A Nanobody Interface on a Roseibium DUF6455 Protein

A single tryptophan stood at one end of the largely helical site examined here, on a DUF6455 domain-containing protein from Roseibium. All structures and binding outcomes were computed, and none was tested by experiment.

Target sequence: MGWIDRMNERAALMGRMLETIDAMDPEQQGHSLARGLRTASGNCMNCKNAEACARWLDEHPEGTGMAPEICLNRTLFASWKKN

Starting nanobody sequence: QVQLVESGGGSVQAGGSLRLSCAASGNIRSINTFGWFRQAPGKEREGVAALITYFRVAYYADSVKGRFTVSLDNAKNTVYLQMNSLKPEDTALYYCAAYEYASRRSPGLRDQIKYWGQGTQVTVSA

Numbering was sequential along each chain. The site combined a nonpolar surface, including W3, I4, M7 and A11, with polar residues such as D5 and N8. Each design modified the reference, the best binder up to that point, which was retained unless bettered. All changes were to the nanobody.

The predicted effect of A50S with Y99R was strongly unfavorable, and no reliable pose emerged. In the reference, A50 of CDR2 lay against target I4 and M7, while Y99 of CDR3 touched I4, D5 and N8 and hydrogen-bonded to D5. Either polar replacement may have been poorly suited to the surface around I4.

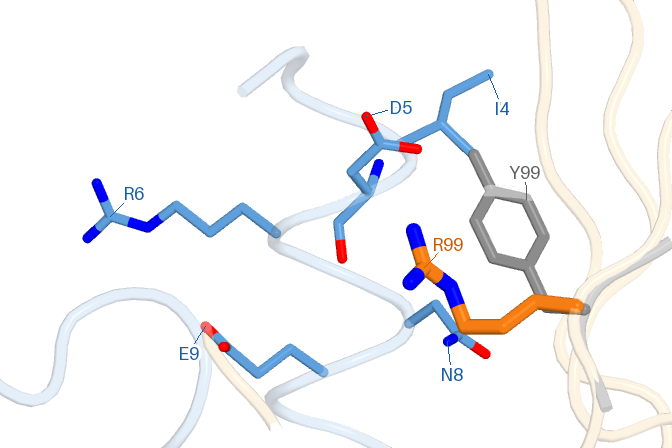
Y99R, laid onto the earlier pose near target I4, D5 and N8, with the old side chain gray, the new one orange and target residues blue. The close-ups each come from a single predicted structure, whose polar contacts are dashed; some don't hold up in repeat predictions, and the text doesn't count them.

The modelled effect of S103L and R104N in CDR3 was neutral. Leucine gained a glancing contact with target R16 and E19 while asparagine lost one, suggesting that both positions were peripheral.

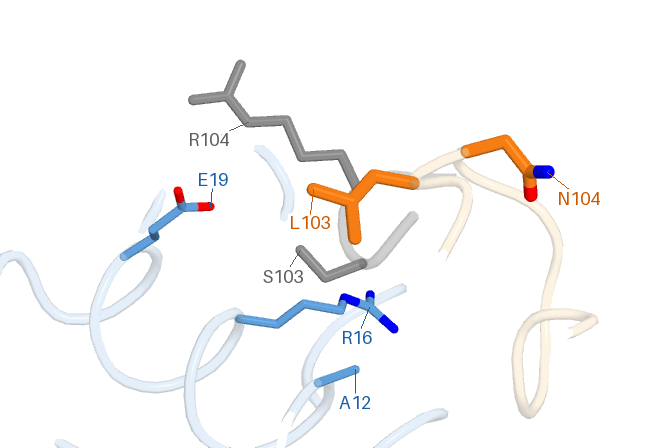
S103L and R104N near target A12, R16 and E19.

The T33V, Y99L design was predicted to outperform the reference, and replaced it. In CDR1, valine gave up threonine's hydrogen bond to target N8 but packed against both M7 and N8. Leucine lost the tyrosine's bond to D5 and stayed against I4 and N8. Better nonpolar fit plausibly outweighed the lost bonds, although neither change was tested alone.

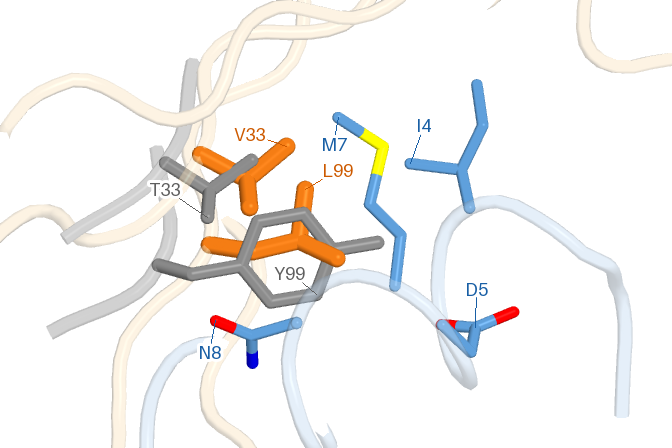
T33V and Y99L beside target I4, D5, M7 and N8.

V57I, Y101R and G108S together probably made no real difference to predicted affinity. In CDR2, position 57 shifted from target R38 and S41 to L37 and R38. Arginine abandoned the tyrosine's packing on N8, E9 and A12, and position 108 remained unengaged. New hydrogen bonds elsewhere, including one from binder Y59 to target S41, may have compensated.

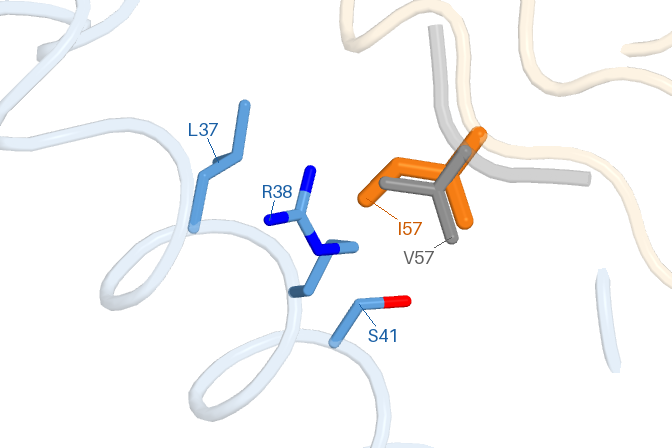
V57I beside target L37, R38 and S41.

In the model, L99N with R105V left the binder far worse, without a dependable pose. Binder R105 had only grazed target R16 and D58, so the likelier cause was the exchange of leucine for a polar amide beside I4.

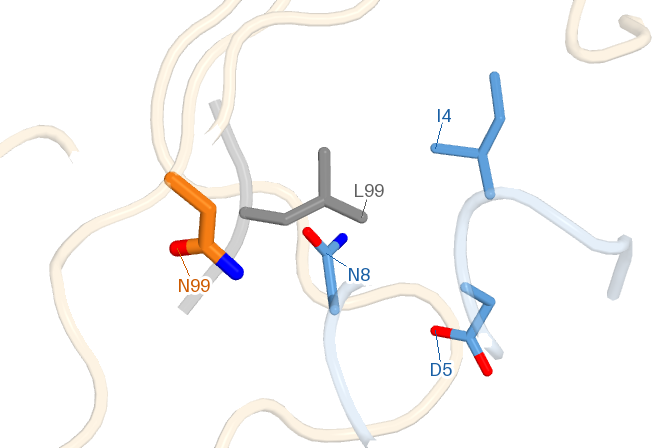
L99N beside target I4, D5 and N8.

For E100V with K114G, the computed effect on binding was unfavorable. Valine, like glutamate, scarcely reached target N8. Glycine removed the lysine's salt bridge to D5, and binder Q112 also lost its hydrogen bond to that aspartate, which may have accounted for the decline.

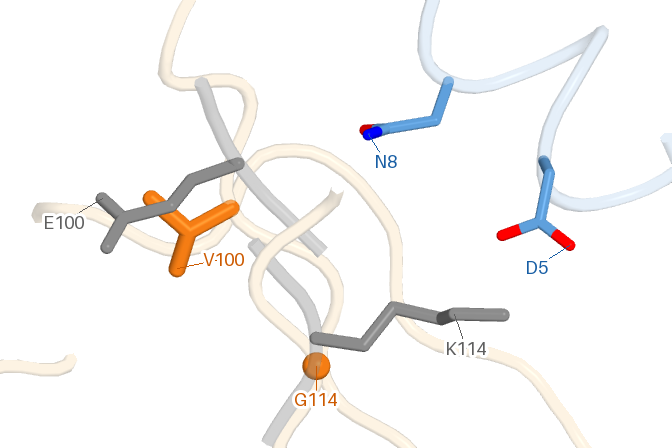
E100V and K114G near target D5 and N8.

The effect of E100G and P107R on predicted binding was favorable, and this design became the reference. Both CDR3 positions, previously marginal, formed hydrogen bonds through their backbones, G100 to target N8 and R107 to R16, against which it also packed. Glycine's flexibility and release from the proline ring may have let the loop settle closer.

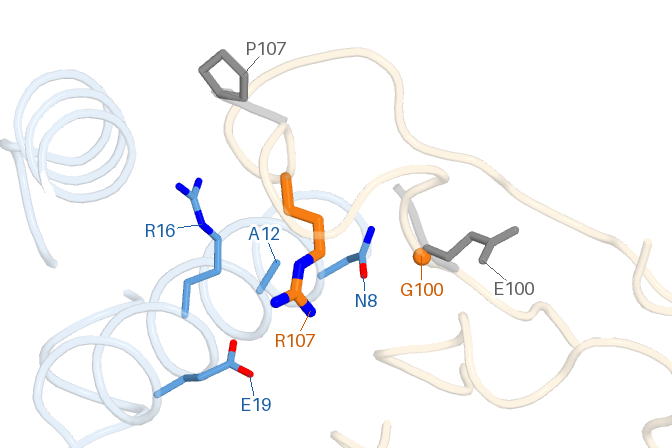
E100G and P107R near target N8 and R16, with the old binder laid onto the new pose.

The design carrying F34M, T53P and R107G performed better than the reference in prediction and succeeded it. Glycine lost the packing on target R16 but kept the backbone bond, which evidently needed no arginine side chain. Positions 34 and 53 made no steady contact before or after, so any contribution was presumably indirect. Binder F55 gained contact with target A11, and Y59 a hydrogen bond to S41.

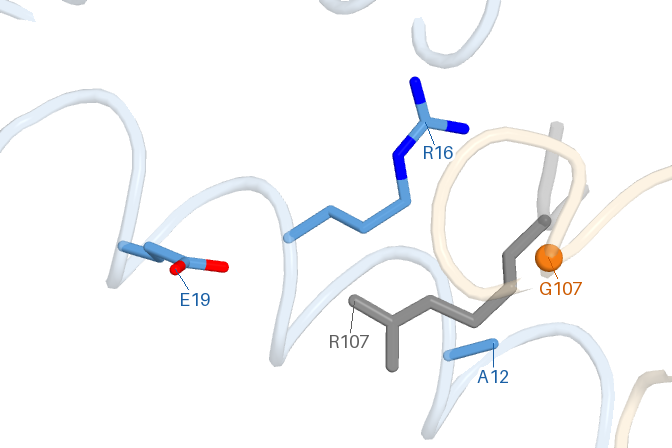
R107G near target A12, R16 and E19.

Y54K, Y101N and K114G probably left modelled affinity unchanged. Lysine lost a faint contact with target M24, asparagine only brushed N8 and A12, and the D5 salt bridge disappeared. The contacts did not explain this tolerance, but the bridge appeared dispensable in this setting.

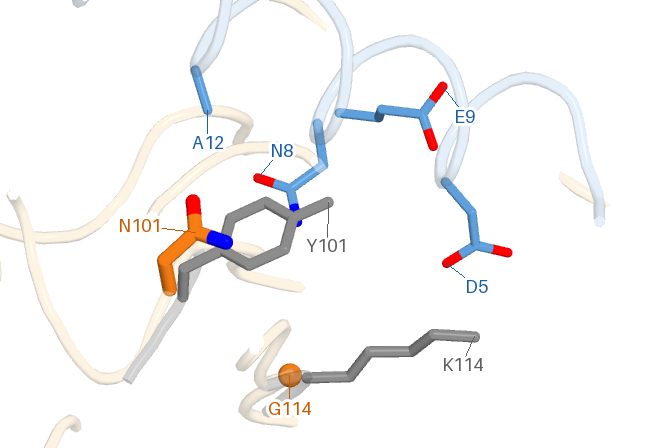
Y101N and K114G near target D5, N8, E9 and A12.

Y101N with S106G appeared in the model to weaken binding. Asparagine again surrendered most of the tyrosine's packing. The previously unengaged position 106 gained a backbone bond to target D58, and binder R110 a salt bridge to E51, but G107 lost its bond to R16. Since Y101N had just been tolerated, rearrangement of the loop was a plausible cause.

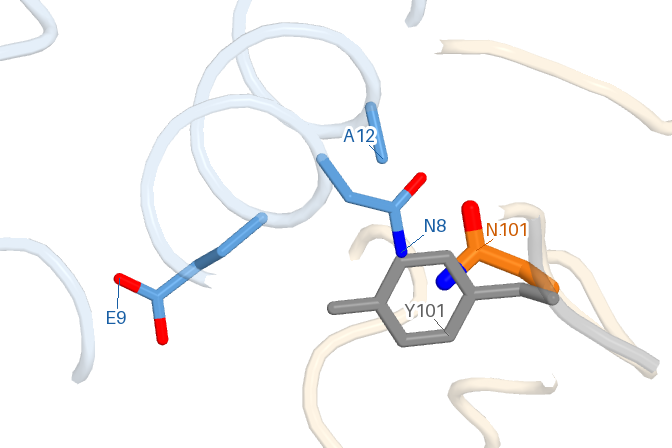
Y101N beside target N8, E9 and A12.

The prediction for L99P with Y101I was strongly unfavorable, and the pose was uncertain. Both original residues had packed around target N8. Proline may have distorted the start of CDR3, while isoleucine could not reproduce the tyrosine's flat ring.

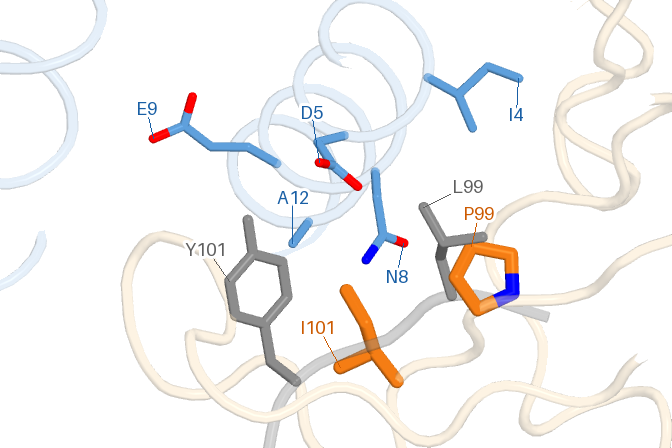
L99P and Y101I beside target I4, D5, N8, E9 and A12.

The computed effect of F55N, L99H and G100T was severely detrimental, again with no trustworthy pose. In the reference, F55 of CDR2 filled a hydrophobic patch of target A11, M14, L18 and L37, L99 covered I4, and G100 bonded to N8. Any of the three polar replacements could have been responsible.

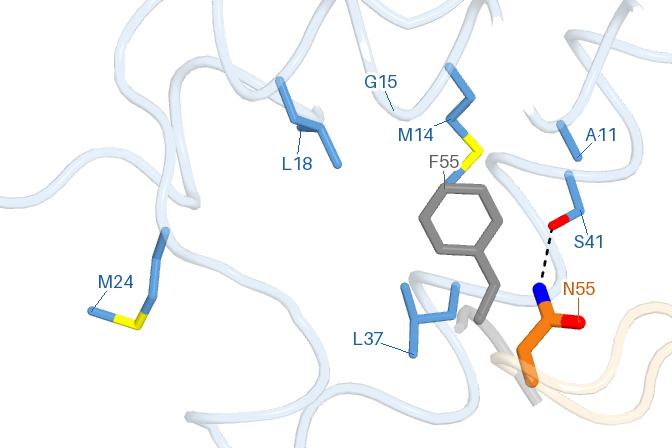
F55N beside target A11, M14, L18 and L37.

The Y59Q, R104W design was predicted to bind less well than the reference. Glutamine preserved packing on target W3, M7 and M45 but lost the tyrosine's hydrogen bonds to S41 and the G42 backbone. Tryptophan, replacing an arginine that only skimmed R16, reached G15 and bonded to E19, apparently without making up the loss.

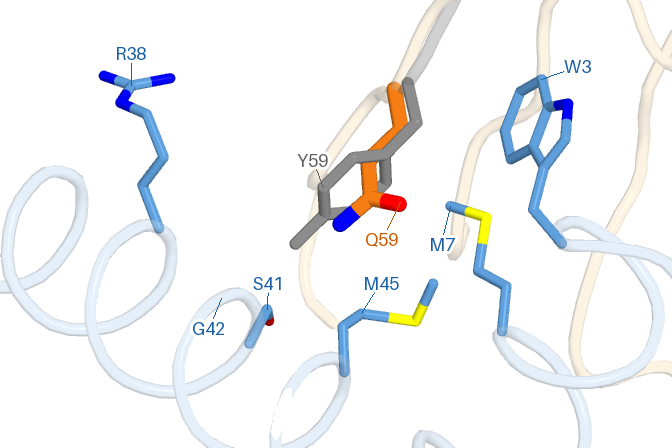
Y59Q beside target W3, M7, S41, G42 and M45.

N32S, F55Y and L99F amounted to a probable loss of predicted affinity. Serine dropped the CDR1 hydrogen bond to target N8. Tyrosine bonded to the backbone of A11 and G15 but lost L18, suggesting a shift within the hydrophobic patch. Phenylalanine kept the leucine's partners, and no single change could be blamed.

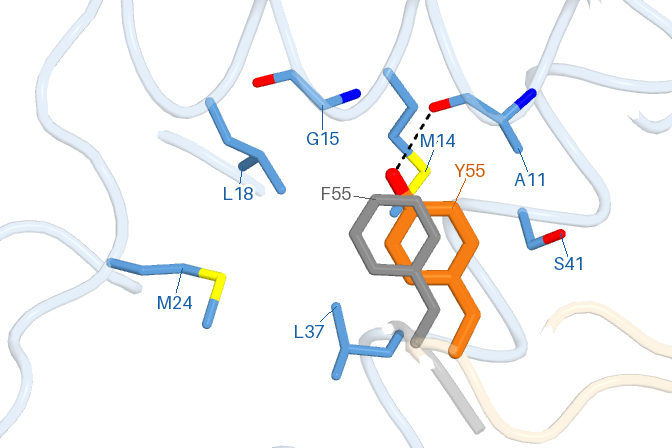
F55Y beside target A11, M14, G15, L18 and L37.

In the model, F55M with Y101E left the binder worse at engaging the target. Methionine retained target M14 and L37 and reached S41, but lost A11 and L18, perhaps filling the patch less well than a ring. Glutamate kept only A12 and brought negative charge near E9. Binder Y54 gained hydrogen bonds, while the G107 bond to R16 was lost.

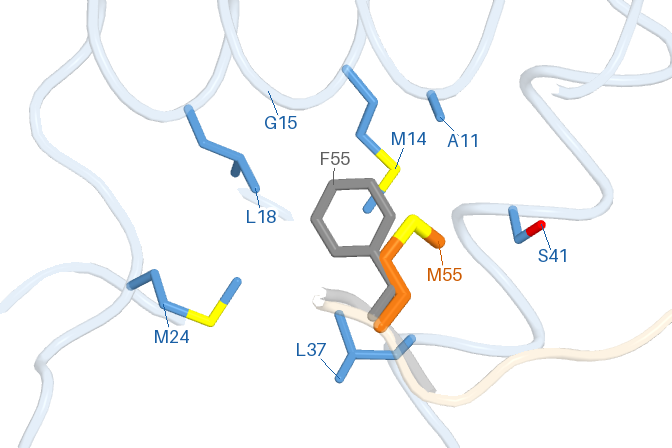
F55M beside target A11, M14, L18, L37 and S41.

For Y59L with Y101G, the predicted effect was strongly unfavorable. Leucine, like glutamine, kept the packing on target W3, M7 and M45 without either hydrogen bond, and glycine left almost no contact at position 101. Binder G107 also released R16, and L109 left E51 and A54, suggesting a wider loosening of CDR3.

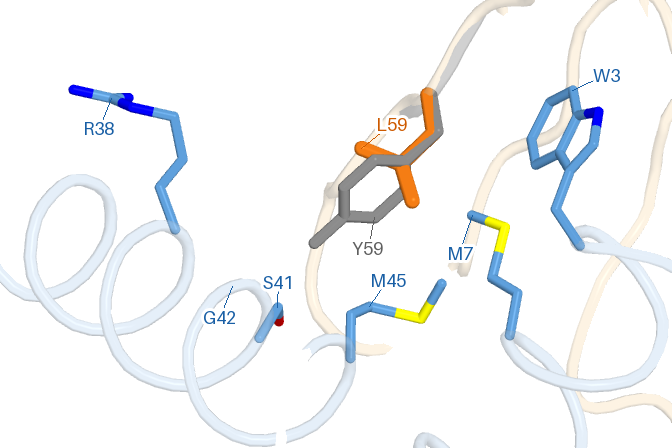
Y59L beside target W3, M7, S41, G42 and M45.

The best design overall was therefore the reference established by F34M, T53P and R107G, which also carried T33V, Y99L and E100G. It was predicted to bind far better than the starting nanobody, with a confidently modelled interface.

Final nanobody sequence: QVQLVESGGGSVQAGGSLRLSCAASGNIRSINVMGWFRQAPGKEREGVAALIPYFRVAYYADSVKGRFTVSLDNAKNTVYLQMNSLKPEDTALYYCAALGYASRRSGGLRDQIKYWGQGTQVTVSA

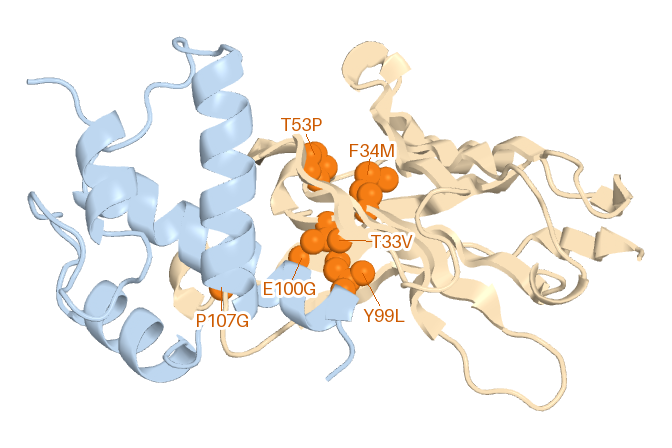
The final complex, with the target pale blue, the binder pale orange and side chains that differ from the start as orange spheres.

Taken together, the predictions favored nonpolar cover for target I4 and M7, supplied by binder V33, F37, A50, I52 and L99. They favored phenylalanine at 55 for the patch around target M14 and L37, and tyrosine at 59, combining packing on W3, M7 and M45 with hydrogen bonds to S41 and G42. Target N8 was best surrounded by bonds from binder N32, Q112 and the G100 backbone, while glycine at 107 sufficed for a backbone bond to R16. Binder Y101 and K114 contributed contacts but were sometimes replaceable. Although every design combined several changes, the predictions argued against polar residues or proline at 99, replacing either aromatic at 55 or 59, and gaining peripheral contacts at the expense of these central ones.